# Mutating a minibinder against a DeoR-type protein

The target was a bacterial HTH DeoR-type domain-containing protein.

Target sequence: MASADTKRLSRLTAILTQLQTKRILTSTFLAEKFGVSIRTIYRDVKALEQAGVPVITEEGKGYSLMEGYKIPPVMFSESQANALILAEQLVLKNKDRSFINDYTEAIDKIKAVLRQSEKDKANLLADRTRFEQNINRERNSDYISQLQIALTNFLLVSIDYKNEQNKNTIRVIEPFALVSTTENWLLIAWCRLRKEFRYFRLDRITRMEISAEKFQPHKMTLQEYFDKYY

Starting binder sequence: MQEVLDELLELGRELANADSEEEIQRAVDKILQKVKDALDETGDIPGVKAVLAAVALVVPPKNETIGNIFYTFFRLVMMALDKKENN

A model of the two together, with the target as the first chain:
Amino acid sequence: MASADTKRLSRLTAILTQLQTKRILTSTFLAEKFGVSIRTIYRDVKALEQAGVPVITEEGKGYSLMEGYKIPPVMFSESQANALILAEQLVLKNKDRSFINDYTEAIDKIKAVLRQSEKDKANLLADRTRFEQNINRERNSDYISQLQIALTNFLLVSIDYKNEQNKNTIRVIEPFALVSTTENWLLIAWCRLRKEFRYFRLDRITRMEISAEKFQPHKMTLQEYFDKYY
Amino acid sequence: MQEVLDELLELGRELANADSEEEIQRAVDKILQKVKDALDETGDIPGVKAVLAAVALVVPPKNETIGNIFYTFFRLVMMALDKKENN
Repeated sequence: MASADTKRLSRLTAILTQLQTKRILTSTFLAEKFGVSIRTIYRDVKALEQAGVPVITEEGKGYSLMEGYKIPPVMFSESQANALILAEQLVLKNKDRSFINDYTEAIDKIKAVLRQSEKDKANLLADRTRFEQNINRERNSDYISQLQIALTNFLLVSIDYKNEQNKNTIRVIEPFALVSTTENWLLIAWCRLRKEFRYFRLDRITRMEISAEKFQPHKMTLQEYFDKYY
Repeated sequence: MQEVLDELLELGRELANADSEEEIQRAVDKILQKVKDALDETGDIPGVKAVLAAVALVVPPKNETIGNIFYTFFRLVMMALDKKENN
């Protein structure tokens, strides 16, 4: 985009701002204010009209805006809102946390302004269109909430765990991350028995107890964990 | 493009919450400069258009007056980029 284009776009926006604050503006006034020819102002007003601004031209008097006009928000048909909500799930798989956070915050604001019927449809579609569905939702839901508390407060957790041979073991662990897959939730935690990080399937946890005892936080991101250990 | 999106989201919020003509014009000029810089660096018109569309979709202007300016501005930028893409 050339510098002349940016200069014109800036001027177009300034003209619109003036039109919103004044009753009638002449082409002469605008030409003098912005240091351009009257012919340039004529082209600028046409560009605003093409963008949907309802400019009224009164011969011999100047330009004004239609009273009470609104430019509707550019987008949110039901299908467009649903597409944005579905795209959030794809964005959550993106590696850039700053983008994920801003997109999620924006989507939450969109959800808050939707009419109730549109919210119900969007929530139904989101519920039926999830990537990597977790088969053990009921039990995992209870453990996920507890693990999120332990993870964010750096609390030791004791678990009764069935290994791959279906033998019950007791583990004292330092929770680090929760990862969703297509079949289950996985907990990444430092296992004090094995003195290493391990994956624990939440569907194999038969009992969980969160301790009041804290552990020293592991100072790395999940991506740094994957880079370091794989 | 992720950095471009993050910056344009912040600038879009600045425009959406502007309280004066001066604040409006400052935010507009910053957005235009960022769009120009992104195109100069990447040459990716479709990518920049996608970012602008996302910003316009998710940033709520604080009132109708700012909304008219906000959405008109983004439409004008998109129209200008459409013209460049076809040339």

All structures and effects on binding were predicted by a model rather than measured.

## Helix 2 and the flanks of the interface

The first mutant, Leu32Val with Glu64Leu, was predicted to weaken binding relative to the starting design. On binder helix 2, the shorter valine still touched target Thr6 and Leu9 but no longer reached Ser10. In a binder loop, Leu64 stayed against target Lys70 but lacked the charge for glutamate's salt bridge. Either loss could have mattered, and the starting design remained the incumbent, the best so far.

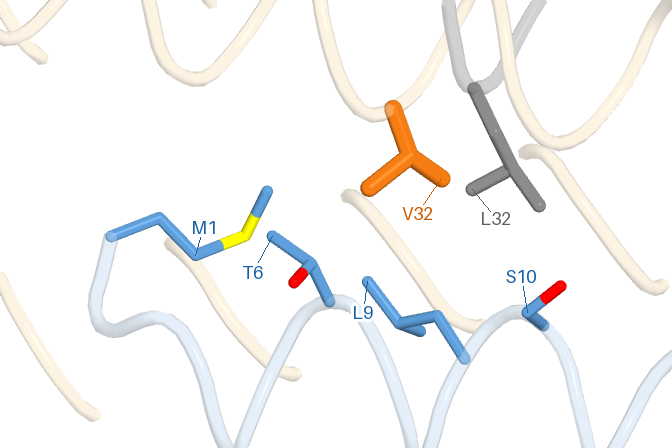
Leu32Val beside target Thr6, Leu9 and Ser10, with the old side chain gray, the new one orange and target residues blue. Dashes in these pictures mark polar contacts in a single prediction; a bond that most other predictions lack is treated as absent in the text.

Gln25Arg, Leu57Met and Arg75Gly together reduced predicted binding. On helix 2, Gln25 had hydrogen-bonded to the side chain and backbone of target Ser10, which arginine only grazed. Glycine removed helix 4's hydrogen bond to the backbone of target Ala51. On helix 3, residue 57 traded target Met75, Phe76 and Leu84 for Tyr103, Ala106 and Ile110.

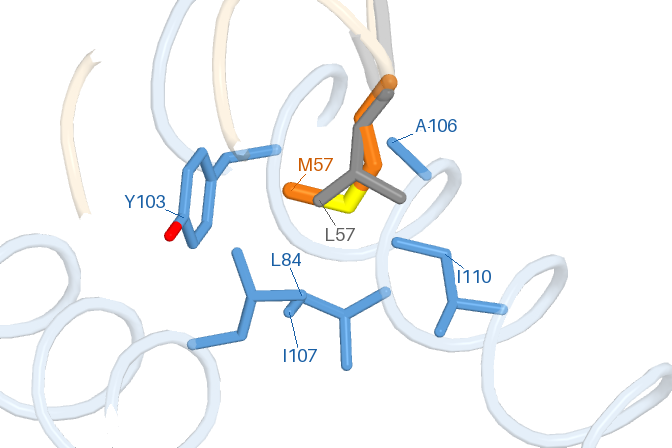
Leu57Met near target Leu84, Tyr103, Ala106 and Ile110, with the old binder laid onto the new pose.

With Leu5Pro, Asn68His and Arg75Tyr, the design was less likely to bind, by the model. On helix 4, His68 and Tyr75 still touched target Ile71 and Ala51, respectively, but lost the hydrogen bonds to their backbones. Pro5 gave up contact with target Phe99 and, lacking a backbone NH, may have disturbed helix 1.

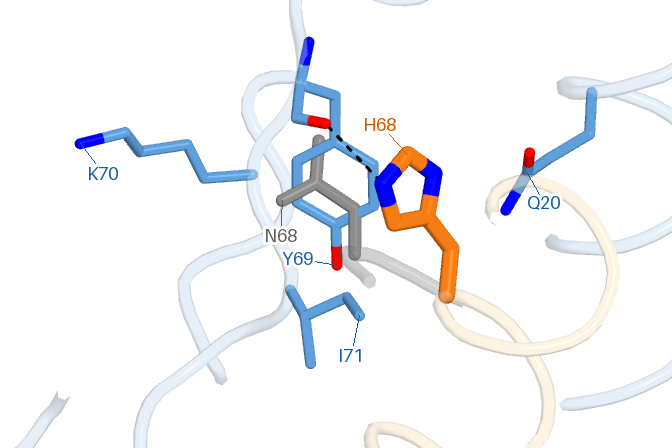
Asn68His among target Gln20, Tyr69, Lys70 and Ile71.

Combining Gln25Arg, Tyr71Phe and Met79Phe was expected to reduce affinity. Arg25 found no lasting partner, forfeiting the bonds to target Ser10. On helix 4, Phe71 kept target Ile71 but lost Pro73, while Phe79 kept target Ala51 but lost Gln50. A rigid ring may follow that surface less well than flexible methionine.

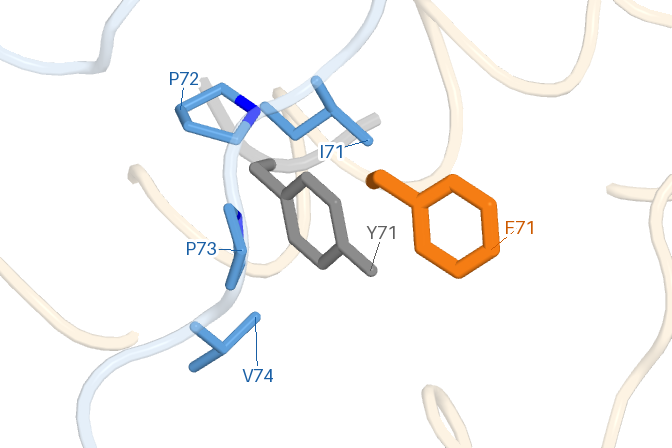
Tyr71Phe beside target Ile71, Pro72, Pro73 and Val74.

## Along helix 4

Gly67Tyr with Lys84Ile was predicted to strengthen binding, and this mutant became the incumbent. Near the start of helix 4, tyrosine reached target Lys70 and Ile71, where glycine had offered no side chain. At the far end, a lysine that skimmed target Asp5 became an isoleucine resting against Met1. The added packing plausibly outweighed the loss of binder Asn68's hydrogen bond to target Gln20.

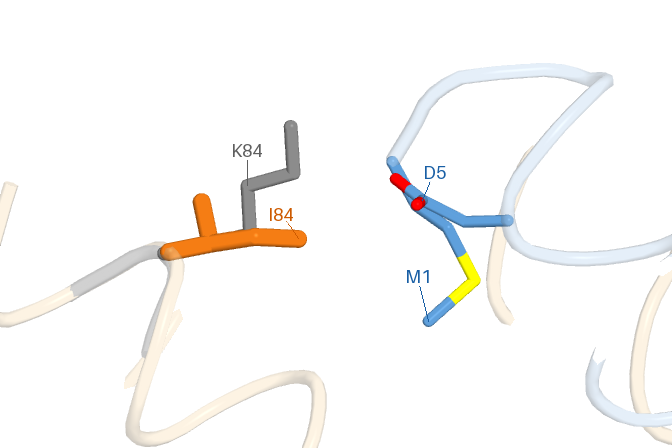
Lys84Ile near target Met1 and Asp5, with the old binder laid onto the new pose.

Phe73Leu and Arg75Lys sharply reduced predicted binding. Leu73 still met target Thr13, and Lys75 kept the bond to target Ala51, although it lost target Ile71. Helix 3 also lost contacts with target Tyr103 and Ile107. Arginine's broad, flat tip may fit better than lysine's, but these modest changes did not explain so large a drop.

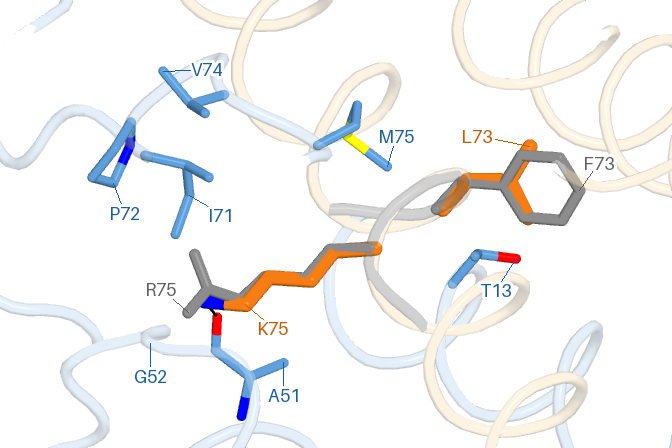
Arg75Lys and Phe73Leu with target Thr13, Ala51, Ile71 and Met75.

The Thr72Val, Phe73Trp mutant was far less likely to bind, by the model, which could not place it reliably. In the incumbent, Thr72 sat against target Leu16 and Val53, and Phe73 against target Thr13. Valine removes a hydroxyl at similar size, whereas tryptophan adds bulk. Crowding was one possible cause, with no dependable new contacts to confirm it.

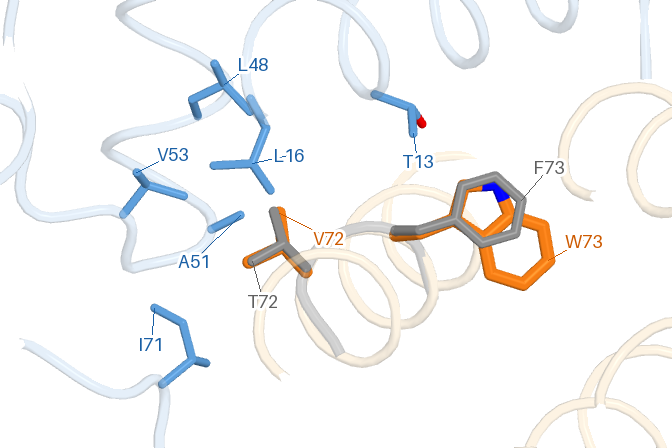
Thr72Val and Phe73Trp near target Thr13, Leu16 and Val53.

## The face formed by helices 2 and 4

Gln25Asn plus Leu81Pro was expected to reduce affinity greatly, and the binding geometry became uncertain. Asparagine carries glutamine's amide on a shorter stem and might have fallen short of target Ser10. Proline replaced a leucine that had touched target Met1, and may have distorted helix 4.

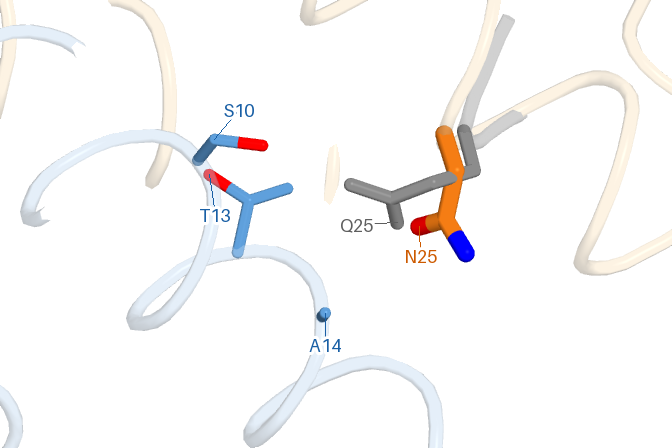
Gln25Asn beside target Ser10, Thr13 and Ala14.

Pairing Gln25Asn with Leu76Gly was predicted to weaken binding severely, again without a trustworthy complex. Binder Leu76 had nestled against target Leu12 and Ala51; glycine strips away that nonpolar surface and tends to loosen helices. Because this mutant shared Gln25Asn with the previous one, the loss could not be assigned to glycine alone.

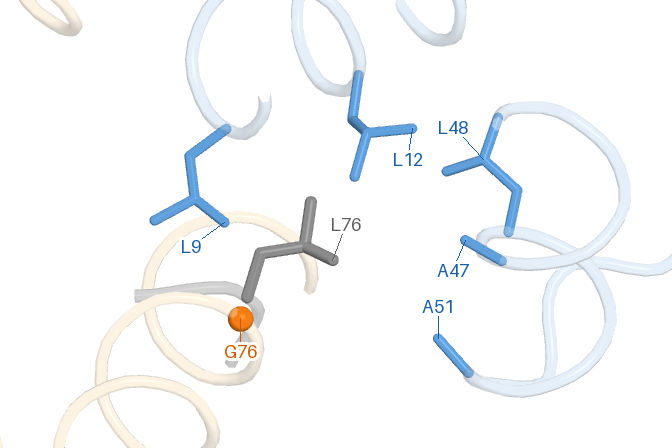
Leu76Gly among target Leu9, Leu12, Leu48 and Ala51.

For Glu21Met with Val77Lys, predicted binding fell steeply and no reliable arrangement emerged. On helix 2, Glu21 had touched target Thr17 and hydrogen-bonded to Gln18, a bond methionine is poorly equipped to make. Val77 on helix 4 had only brushed target Leu9, but lysine there may have brought a charge into nonpolar surroundings.

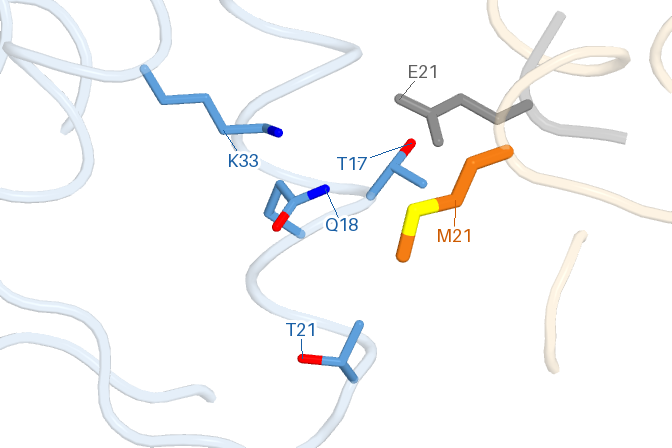
Glu21Met near target Thr17, Gln18, Thr21 and Lys33.

Thr72Arg and Leu81Ala made binding much less likely, by the model, leaving the pose unresolved. A long, charged arginine probably fitted badly where threonine had met target Leu16 and Val53. Alanine, meanwhile, shortened the side chain that had reached target Met1.

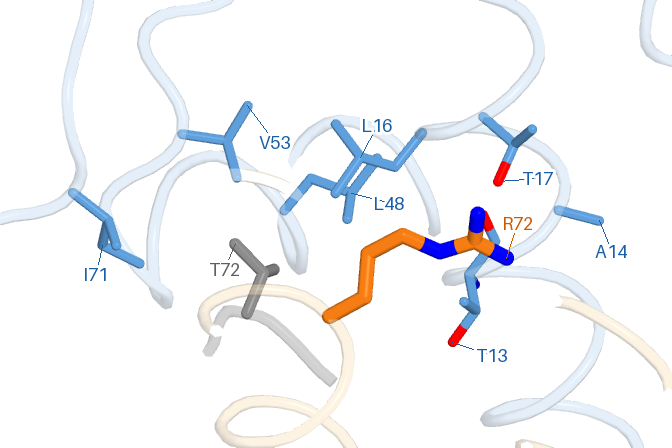
Thr72Arg near target Leu16, Val53 and Ile71, with the mutant laid onto the earlier design's pose.

Gln25Tyr with Tyr67Ile was predicted to weaken binding markedly. The binder shifted: Tyr25 touched target Ala14 and Thr17 and hydrogen-bonded to Gln18, but the bonds to Ser10 vanished. Ile67 lost target Lys70 and Ile71, and helix 3 shed contacts too. The new interactions apparently did not repay those surrendered.

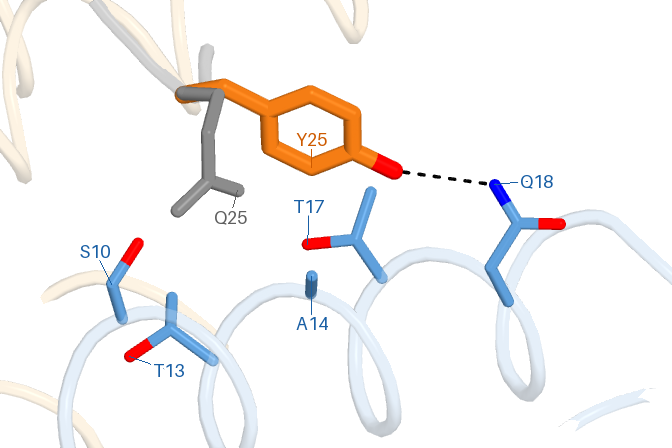
Gln25Tyr with target Ser10, Ala14, Thr17 and Gln18.

## Helix 3, the loop and helix 4

Pro46Arg and Thr65Ser improved predicted binding, and both joined Tyr67 and Ile84 in a new incumbent. Arg46 made only glancing contact with target Ser79 and Ser145. In the loop, Ser65 kept its predecessor's hydrogen bond to target Gln20, made through the binder's backbone. The contacts offered little explanation, though removing proline may have steadied helix 3.

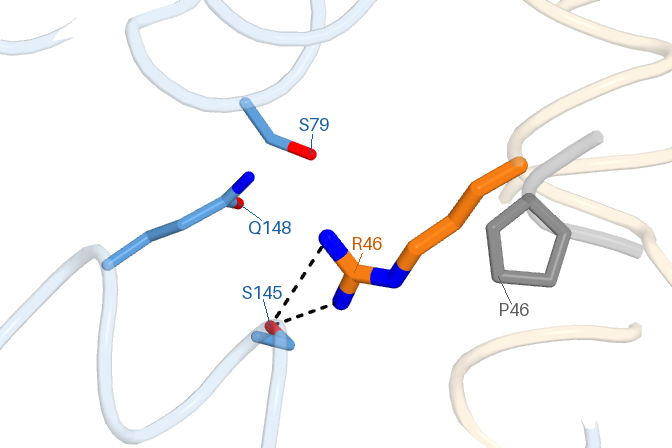
Pro46Arg near target Ser79, Ser145 and Gln148.

Leu5Ile, Ile69Ala and Ile84Val were together expected to reduce affinity substantially. On helix 4, Ile69 had lain against target Leu16, Thr17 and Gln20, which alanine scarcely reached. Target Met1 lost contact with both binder residues 81 and 84. Residue 5 had been marginal already, so the trimmed helix 4 side chains seemed the likelier cause.

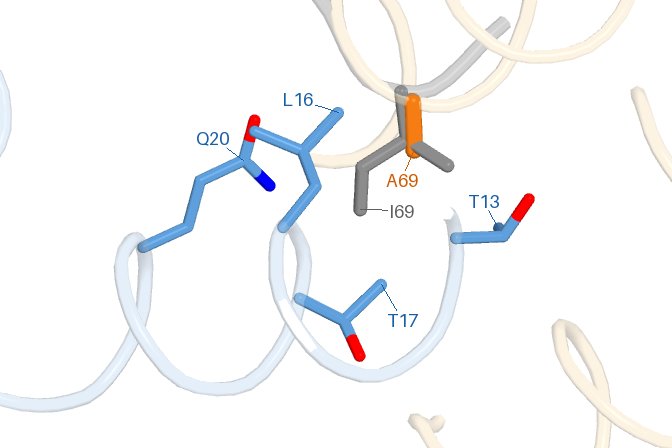
Ile69Ala beside target Thr13, Leu16, Thr17 and Gln20.

The combination of Lys34Tyr, Val58Lys and Asn63Asp was expected to enhance affinity and became the incumbent. None of the new residues, on helix 2, helix 3 and the loop respectively, consistently touched the target, and position 58 relinquished target Tyr103. Binder Arg75 gained contact with target Met75, while binder Leu57 lost target Ile110. The benefit may have been indirect; the contacts left its cause unclear.

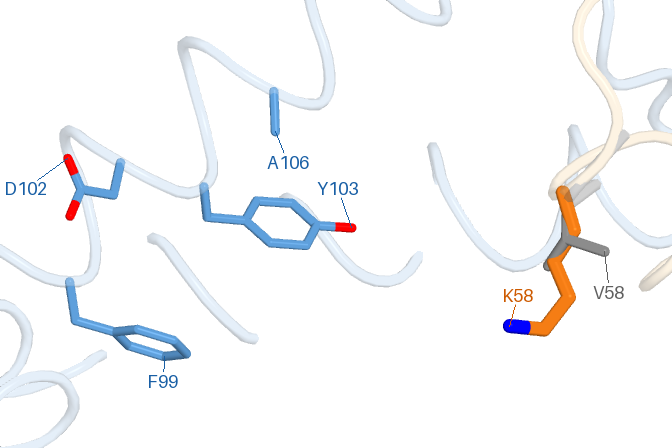
Val58Lys near target Phe99, Asp102, Tyr103 and Ala106.

## Against the target's N-terminal helix

With Glu64Pro, Ile69Val and Leu76Phe, predicted binding was greatly reduced. Phe76 added target Leu9 and Leu48 to leucine's partners, but Val69 lost target Gln20 and Pro64 lost the glutamate's faint contacts. Binder Tyr67 and Tyr71 also lost interactions with target Ile71. The larger ring may have displaced helix 4, although the shortened residue 69 or a stiffer loop could also have been responsible.

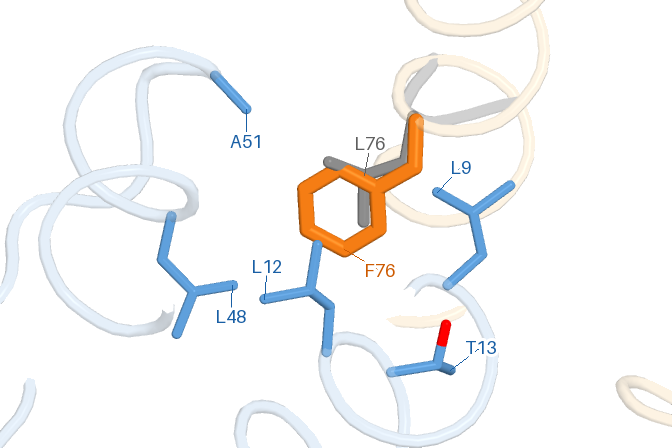
Leu76Phe among target Leu9, Leu12, Leu48 and Ala51, with the old binder laid onto the new pose.

Val28Asn and Lys36Ile, both on helix 2, were predicted to weaken binding considerably. Asn28 replaced packing against target Thr13 with a hydrogen bond, and Ile36 touched target Met1 as well as Thr6. However, target Ser10 lost its bonds to binder Gln25 and its contact with binder Leu32. Burying an amide costs hydration, which the new bond may not have repaid.

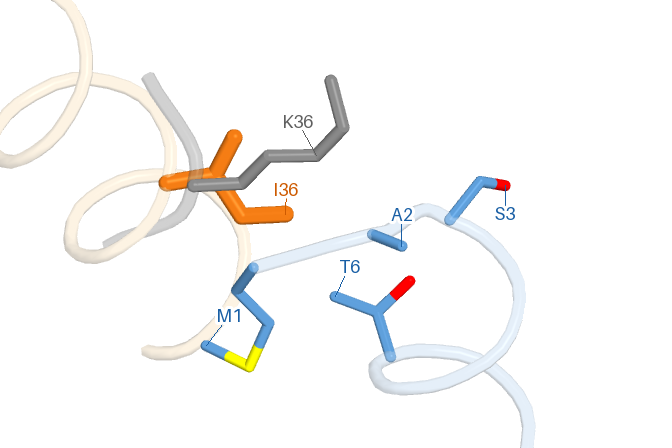
Lys36Ile beside target Met1, Ala2, Ser3 and Thr6.

## The whole interface

The best design carried Lys34Tyr, Pro46Arg, Val58Lys, Asn63Asp, Thr65Ser, Gly67Tyr and Lys84Ile. It was predicted to bind far more strongly than the starting design, with a confidently modelled interface.

Final binder sequence: MQEVLDELLELGRELANADSEEEIQRAVDKILQYVKDALDETGDIRGVKAVLAAVALKVPPKDESIYNIFYTFFRLVMMALDKIENN

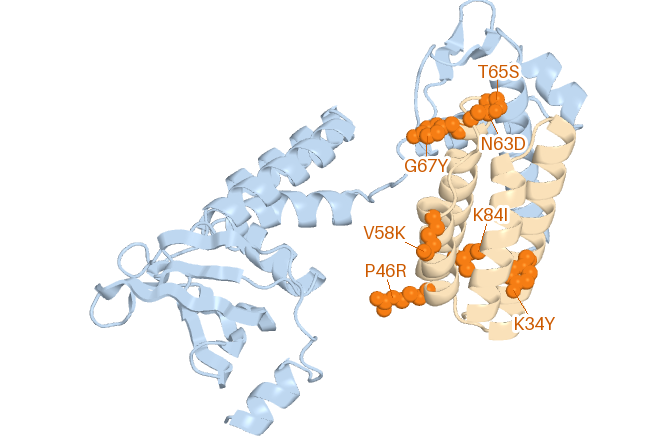
The final complex, with the target pale blue, the binder pale orange and side chains that differ from the start as orange spheres.

No mutation was tested alone, so preferences at individual positions remained inferences. The predictions favored an interface carried by binder helices 2 and 4. On helix 2, that meant polar Gln25 and Asp29 bonding to target Ser10, Glu21 bonding to target Gln18, and nonpolar Val28 and Leu32 against target Thr13 and Leu9.

On helix 4, they favored aliphatic Ile69 and Leu76 around a compact Thr72, covering target Leu12, Leu16, Ala51 and Val53. Binder Tyr67, Asn68 and Arg75 supplied hydrogen bonds to the target's backbone, while hydrophobic Ile84 reached target Met1.

The predictions disfavored mutants that replaced binder Gln25 or Arg75, shortened Ile69, resized Leu76, altered Thr72 or Phe73, charged position 77, or put proline or glycine into helices. The favored designs preserved this central face while extending packing at the ends of helix 4 or changing residues at the periphery.